The target is a Peptidase S24/S26A/S26B/S26C domain-containing protein from Enterobacterales.

Target sequence: MDISYSCGPGSNNKDYPDIIRSISLEPDYARRVFGGRSNNVIRAINANGDSMKGTIDPEDLVFIDISVKYFDGDGVYAFTYGSTSHIKRLQMVKNTLTVISDNPAYANWSIEKEDEDQMHINGKVIINWPMRLVRFA

Starting minibinder: GSTMILEVLGKKVKVVRKGNIYEVEVEVDEKDKEEFIIEFVIKFKGELPDVEVEKVELKYEDNTLYIRIKVK

Structure prediction before any mutation:
Amino acid sequence: MDISYSCGPGSNNKDYPDIIRSISLEPDYARRVFGGRSNNVIRAINANGDSMKGTIDPEDLVFIDISVKYFDGDGVYAFTYGSTSHIKRLQMVKNTLTVISDNPAYANWSIEKEDEDQMHINGKVIINWPMRLVRFA
Amino acid sequence: GSTMILEVLGKKVKVVRKGNIYEVEVEVDEKDKEEFIIEFVIKFKGELPDVEVEKVELKYEDNTLYIRIKVK
């Protein structure tokens, strides 16, 4: 299990924790569940925040393909921008990479060419598993 | 309802379906809980790829993990 700790001091806008968990399962399960991907490129994270509510809810278990390091088409990505961590929909619109929160309470924003060095794509979301810790009645 | 068995972290885990709800009750040490949940989710999805999960509820008490999965 890979454990890393990195954070910007004072950031409250993190969509996932700094710790990204590797998966140590038999390759057959990984291929069936992750669309032919091997488990060594898959990581599991628990989502924080509600900016993707309706698509990825808080505390959901999210599986990402960390071999995706650059934008490779519209989709949901895990990335850092400056000191903040994000899970958002990315869309290319007229040569501008647009960051979309699927929760409409949040504003969309864009990454211009001159700001691209602040962005680091950590992976592309392939599976979201709805998870909620509750007390049973 | 129906029953299936998954092997998760070397444990045989009984998964019981009652209507649109799958239920699991299994002893898991607290130190293994997170790894157990991840492997369970992957194996559940692998064995039931066409099932659409609506909600998953977890409870952990007295070294026992309870999972309830509502499906469409």

All structures and outcomes here come from computation, and none was measured by experiment.

The first mutant changes valine 41 to alanine and isoleucine 42 to valine, both in the binder's helix. What the pair does, basically, is leave predicted binding as it was. Ala41 keeps target Trp129 but no longer reaches Leu61 or Phe63. Val42 stays against target Leu25, Phe34 and Phe63 and trades Ile23 for Val33, while binder Lys43 gains a backbone hydrogen bond to target Tyr29. Gains may offset losses, and the starting design remains the parent.

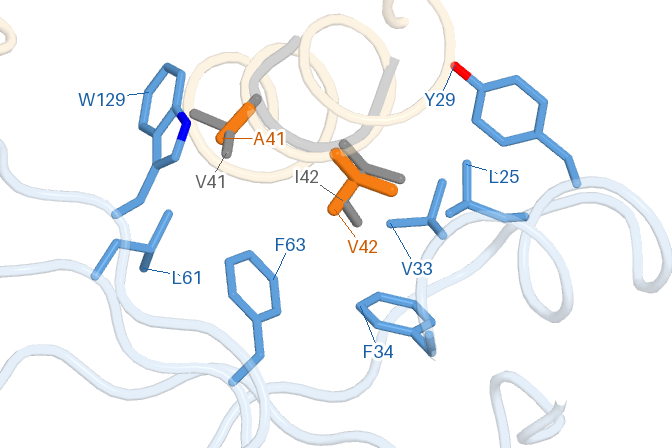
Valine 41 to alanine and isoleucine 42 to valine, with old side chains gray, new ones orange, and target residues, including Leu25, Phe63 and Trp129, blue. Throughout, dashed lines are the polar contacts of just the one model drawn; the text goes by what most predictions agree on, which may be fewer bonds.

The binder with glycine 1 changed to serine should bind the target about as avidly as the parent. Neither residue makes lasting contact with the target from the amino terminus, and the edit is dropped.

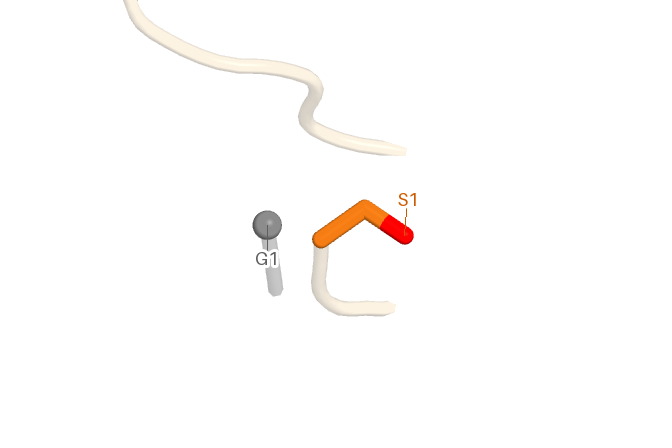
Glycine 1 to serine, with no target residue near enough to draw.

Changing phenylalanine 44 to glutamine and lysine 45 to tyrosine within the binder's helix is predicted to disfavor binding. In the parent, both residues lie against target Trp129, and Lys45 also meets target Val33. The mutant cannot be placed reliably on the target. Losing an aromatic partner for the tryptophan could be responsible, as could replacing a flexible chain with a rigid ring. Neither edit is kept.

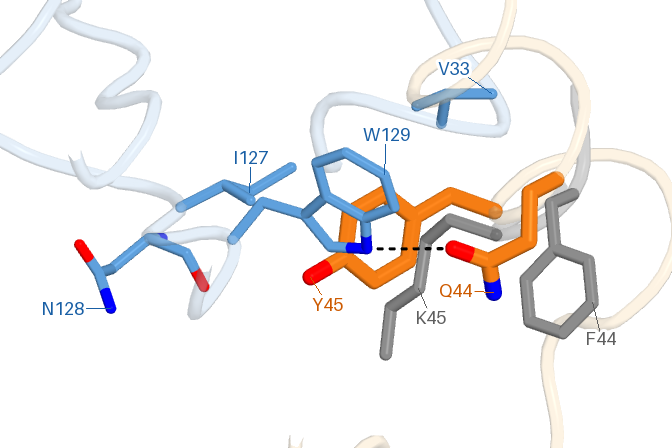
Phenylalanine 44 to glutamine and lysine 45 to tyrosine, near target Val33, Ile127 and Trp129.

The mutant assessed next changes isoleucine 38 to tyrosine and leucine 58 to methionine, and its predicted binding is weaker than the parent's. Ile38, in the helix, fits against target Ala44, Leu61 and Phe63. Leu58, in the binder's fourth strand, touches target Met131 and pairs its backbone with Arg132 and Val134. Tyrosine may be too large for its patch, but the mutant's arrangement is uncertain and the edits cannot be separated. The parent stays.

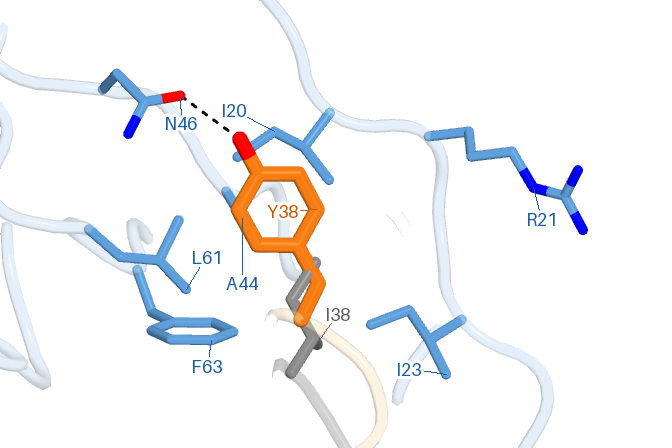
Isoleucine 38 to tyrosine, among target Ile23, Ala44, Leu61 and Phe63.

Put simply, changing isoleucine 38 to valine and glutamate 57 to serine is expected to make this binder stick less tightly. Valine offers less hydrophobic surface to target Ala44, Leu61 and Phe63, and serine shortens a strand residue that rests on target Val134. Either might loosen the packing, though there is no dependable model of this complex to check. Both edits are discarded.

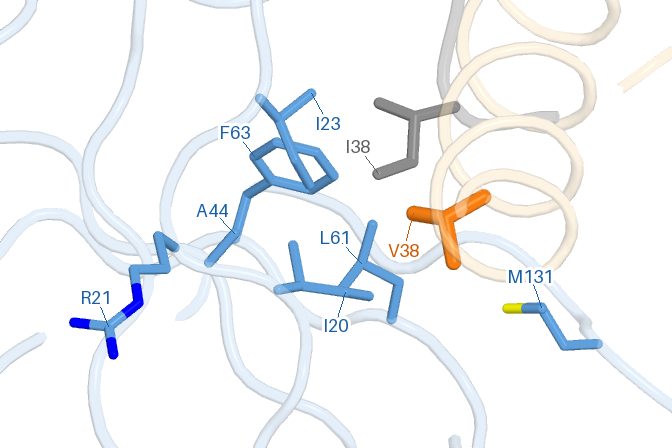
Isoleucine 38 to valine, facing target Ile23, Ala44, Leu61 and Phe63.

Summary for glutamate 34 to tryptophan: a predicted setback. Glu34, in the binder's helix, forms a salt bridge with target Arg21, and the mutant has no well-defined bound position. The edit both removes a charge and adds a bulky ring, so this result alone cannot say which matters. Glutamate stays.

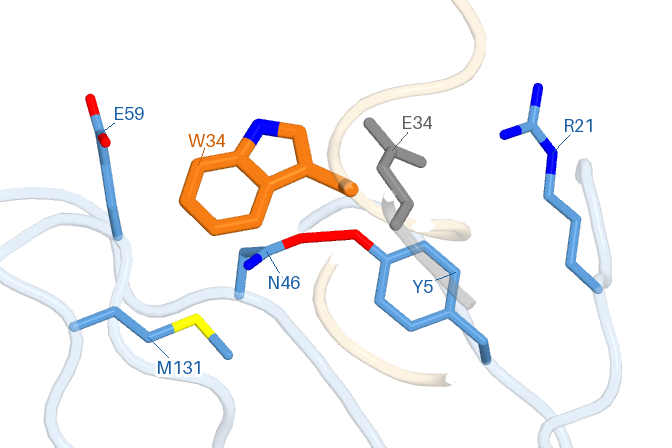
Glutamate 34 to tryptophan, near target Tyr5, Arg21 and Asn46.

The next mutant changes isoleucine 42 to valine and lysine 45 to methionine. What these helix edits do is boost predicted binding. Val42 gives up target Ile23, keeps Leu25, Phe34 and Phe63, and adds Tyr29 and Val33. Met45 retains the lysine's contacts with target Val33 and Trp129 and extends to Phe63 and Ile127. Binder Leu58 also picks up target Leu133. A flexible, uncharged chain plausibly suits the hydrophobic pocket around position 45 better than lysine does, but methionine is not tested alone, so the gain belongs to the pair. This mutant becomes the parent.

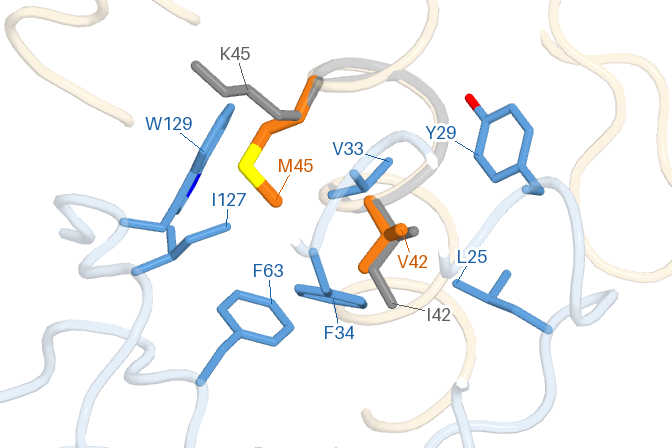
Isoleucine 42 to valine and lysine 45 to methionine, with target Val33, Phe34, Phe63, Ile127 and Trp129.

With methionine 45 changed to phenylalanine and glutamate 61 to valine, the binder should bind far less avidly than the parent. Glu61, in the fourth strand, has no stable target contact in this parent, whereas Met45 sits among target Val33, Phe63, Ile127 and Trp129. No trustworthy complex emerges. Together with the earlier tyrosine, this suggests that the pocket takes rings poorly, although each came with a second edit. The parent is unchanged.

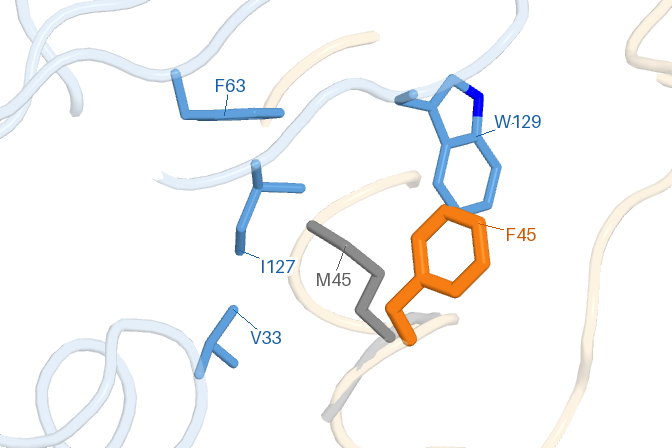
Methionine 45 to phenylalanine, laid onto the parent's pose beside target Val33, Phe63, Ile127 and Trp129.

Lysine 59 to glutamate, within the binder's fourth strand, disfavors modelled binding. Lys59 lies against target Phe136, and where the mutant would sit is unclear. A long, positively charged chain generally suits an aromatic face better than a carboxylate does, which may explain the loss. Lysine is retained.

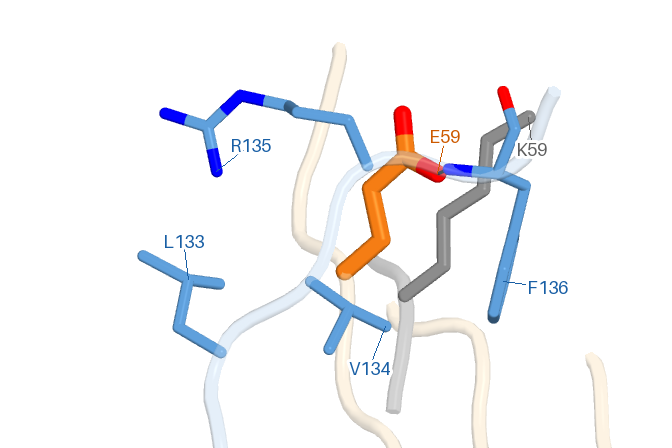
Lysine 59 to glutamate, alongside target Val134, Arg135 and Phe136.

For the mutant combining glutamate 34 to aspartate with valine 53 to arginine, computed binding is on par with the parent's. Asp34 preserves the salt bridge to target Arg21. In a binder loop, Arg53 keeps target Trp129 but loses Pro130. That proline now meets binder Lys55, and its packing with binder Val56 gives way to a backbone hydrogen bond. The rearrangement seems to balance out, and neither edit is carried forward.

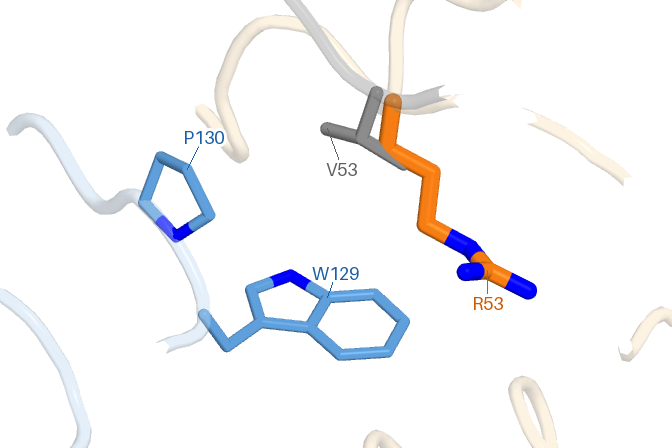
Valine 53 to arginine, beside target Trp129 and Pro130.

Put simply, valine 56 to serine is predicted to make this binder stick far more tightly. Val56, in the fourth strand, packs against target Trp129, Pro130 and Met131 and pairs its backbone with Arg132. Ser56 keeps that pairing and the Trp129 contact, and adds hydrogen bonds to target Trp129 and, through both side chain and backbone, to the backbone of Pro130. Binder Ile69 now reaches target Trp129, while binder Leu58 loses target Leu133. The small hydroxyl-bearing residue probably satisfies polar groups that valine could only cover. This mutant is the new parent.

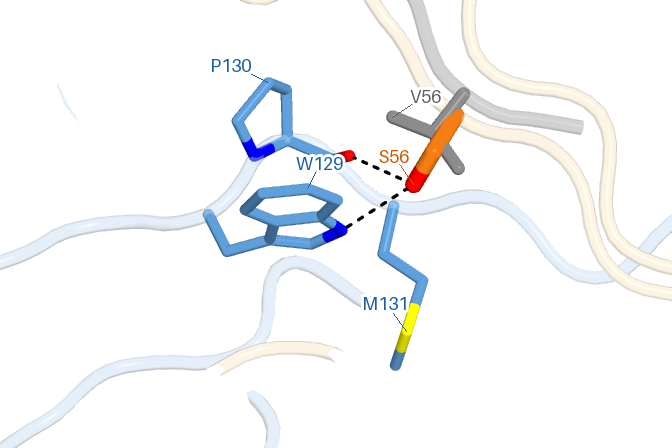
Valine 56 to serine, against target Trp129, Pro130 and Met131.

Summary for glycine 46 to alanine with lysine 55 to asparagine: a predicted improvement. Gly46 makes a backbone hydrogen bond to target Arg32, whereas Ala46 rests against target Tyr29. Strand position 55 only grazes target Pro130 before and after. Elsewhere, binder Glu57 gains a salt bridge with target Arg132, and binder Glu39 comes near the similarly charged target Glu26. Alanine's extra packing and preference for helices could help, though its share is not isolated. Both edits pass into the parent.

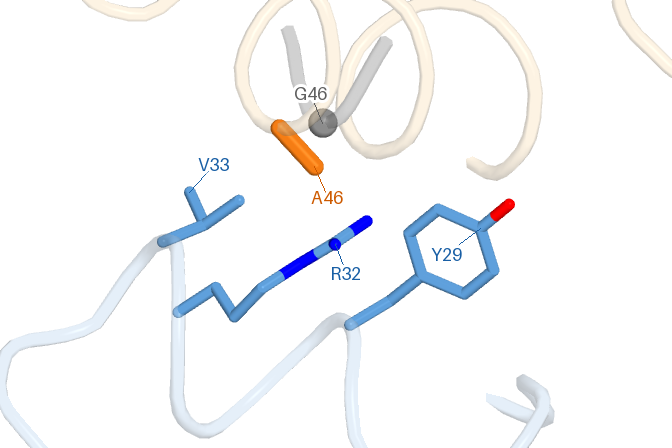
Glycine 46 to alanine, near target Tyr29, Arg32 and Val33.

What glutamate 34 to methionine does is leave expected binding about where it was. In this parent, Glu34 only brushes target Arg21, and methionine lies against that arginine. The negative charge therefore looks dispensable here, hinting that tryptophan's earlier problem was bulk. The edit is not adopted.

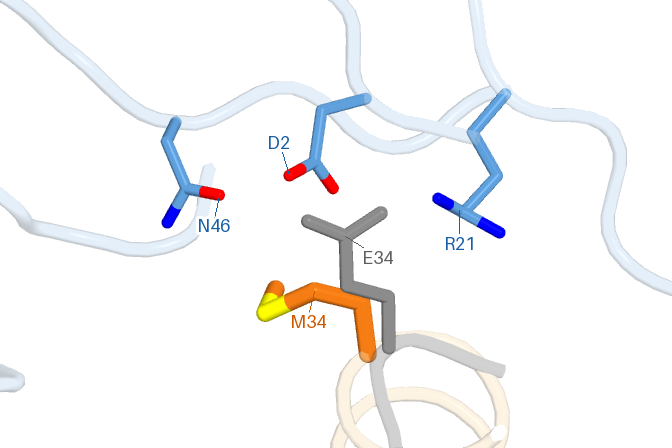
Glutamate 34 to methionine, with target Asp2, Arg21 and Asn46.

The binder with methionine 45 changed to threonine and leucine 58 to phenylalanine should bind less avidly than the parent. Thr45 keeps target Val33 but loses Phe63, Ile127 and Trp129, and binder Ser56 and Ile69 also stop packing against that tryptophan. Phe58 preserves the leucine's contact with target Met131 and its backbone pairing. The contacts point toward an underfilled pocket at position 45, without clearing the phenylalanine. Both edits are dropped.

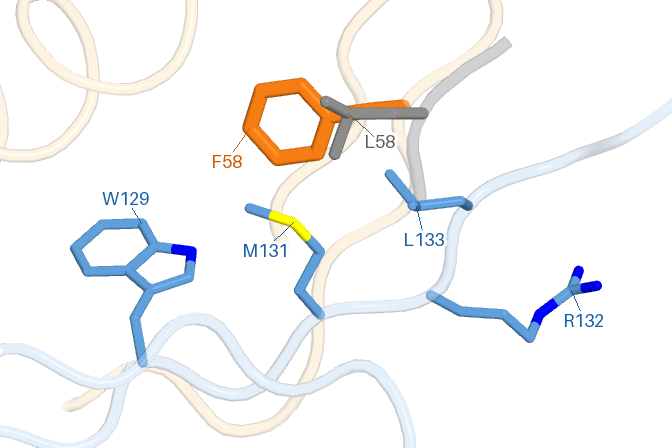
Leucine 58 to phenylalanine, beside target Met131, Arg132 and Leu133.

Glutamate 61 to leucine, within the fourth strand, has a neutral influence on predicted binding. Glu61 touches target Phe136 in this parent, while leucine finds no lasting partner, and binder Ile38 loses target Ile23. These contacts apparently contribute little, and the parent stands.

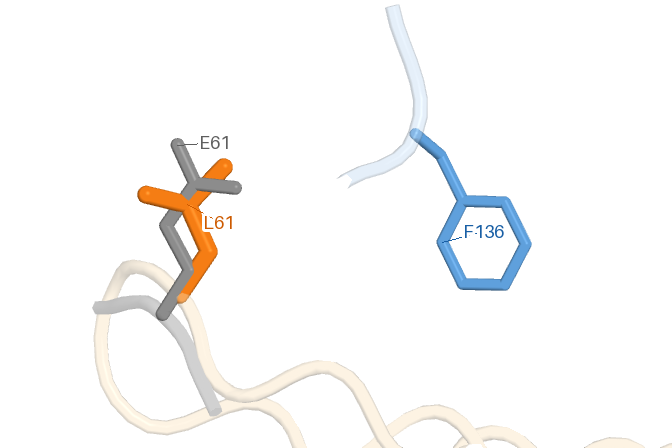
Glutamate 61 to leucine, near target Phe136.

The mutant assessed here changes glutamate 34 to lysine and leucine 58 to valine, and its modelled binding roughly matches the parent's. Lys34 lies against target Arg21 despite their shared positive charge. Val58 keeps target Met131 and the backbone bonds to Arg132 and Val134, and adds Leu133. Extra packing may offset some repulsion, or both changes may simply matter little. Neither is kept.

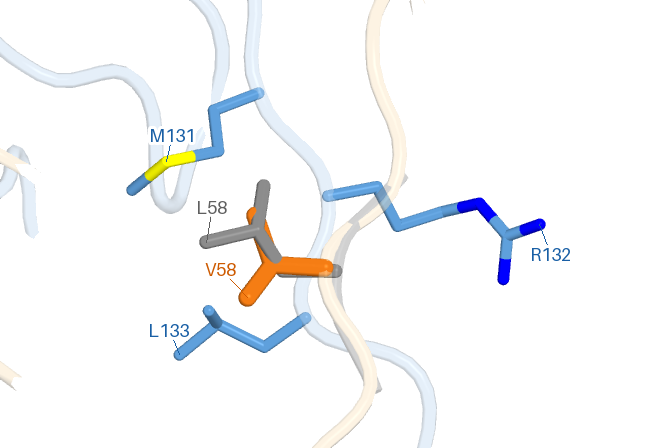
Leucine 58 to valine, alongside target Met131, Arg132 and Leu133.

Put simply, changing alanine 46 to glycine and serine 56 to valine should make this binder stick far less tightly, by prediction. Gly46 only skims target Tyr29 and Val33. Val56 again covers target Trp129, Pro130 and Met131, without the serine's hydrogen bonds to Trp129 and Pro130. Target Glu26 loses both its salt bridge with binder Lys43 and its closeness to binder Glu39. The result agrees with the large gain from serine alone, though it does not reveal alanine's share. The parent is retained.

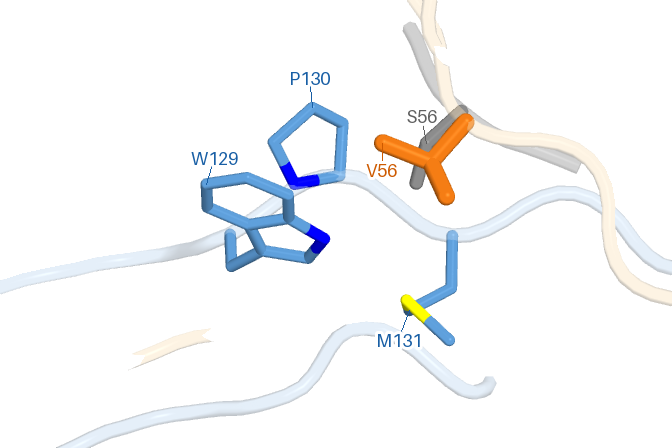
Serine 56 to valine, facing target Trp129, Pro130 and Met131.

The best design overall is that parent, which carries isoleucine 42 to valine, lysine 45 to methionine, glycine 46 to alanine, lysine 55 to asparagine and valine 56 to serine. It is predicted to bind far better than the starting design, and its interface is modelled with confidence.

Final sequence: GSTMILEVLGKKVKVVRKGNIYEVEVEVDEKDKEEFIIEFVVKFMAELPDVEVENSELKYEDNTLYIRIKVK

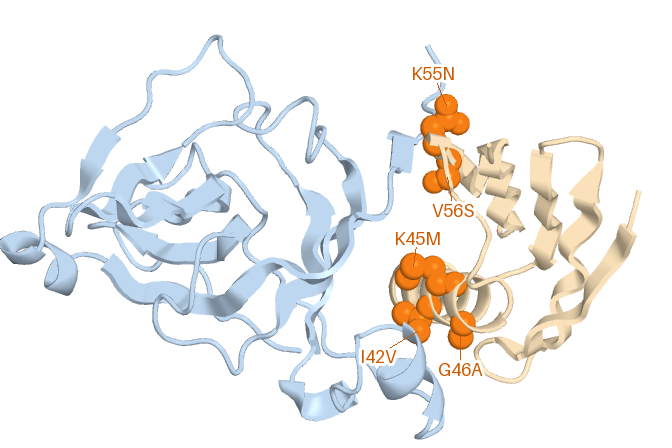
The whole final complex, with the target pale blue, the binder pale orange and side chains that differ from the start as orange spheres.

The predictions favor a binder that lays a helix over the target's hydrophobic patch around Leu61 and Phe63 and pairs a strand with target Pro130 through Val134. Both elements converge on target Trp129, which is enclosed by binder Val41, Phe44, Met45, Val53, Ser56 and Ile69. The clearest preference is at binder position 56, for a small residue, serine, that can hydrogen bond to that tryptophan and to the backbone of target Pro130.

On the binder's helix, the favored set is isoleucine at 38, valine at 42, a long, flexible, nonpolar methionine at 45 and alanine at 46, although all of these rest on paired edits. Along the strand, the models favor keeping the backbone pairing at 58, with leucine or apparently valine, and Lys59 against target Phe136. Salt bridges from binder Lys43, Glu47 and Glu57 to target Glu26, Arg32 and Arg132, respectively, border the final interface but are not tested individually.

Binder positions 1, 34 and 61 show some tolerance but no predicted gain. The predictions argue directly against valine at 56, glutamate at 59 and tryptophan at 34. Less certainly, they argue against aromatic or short side chains at 45, enlarging or shrinking Ile38, and giving up the ring of Phe44.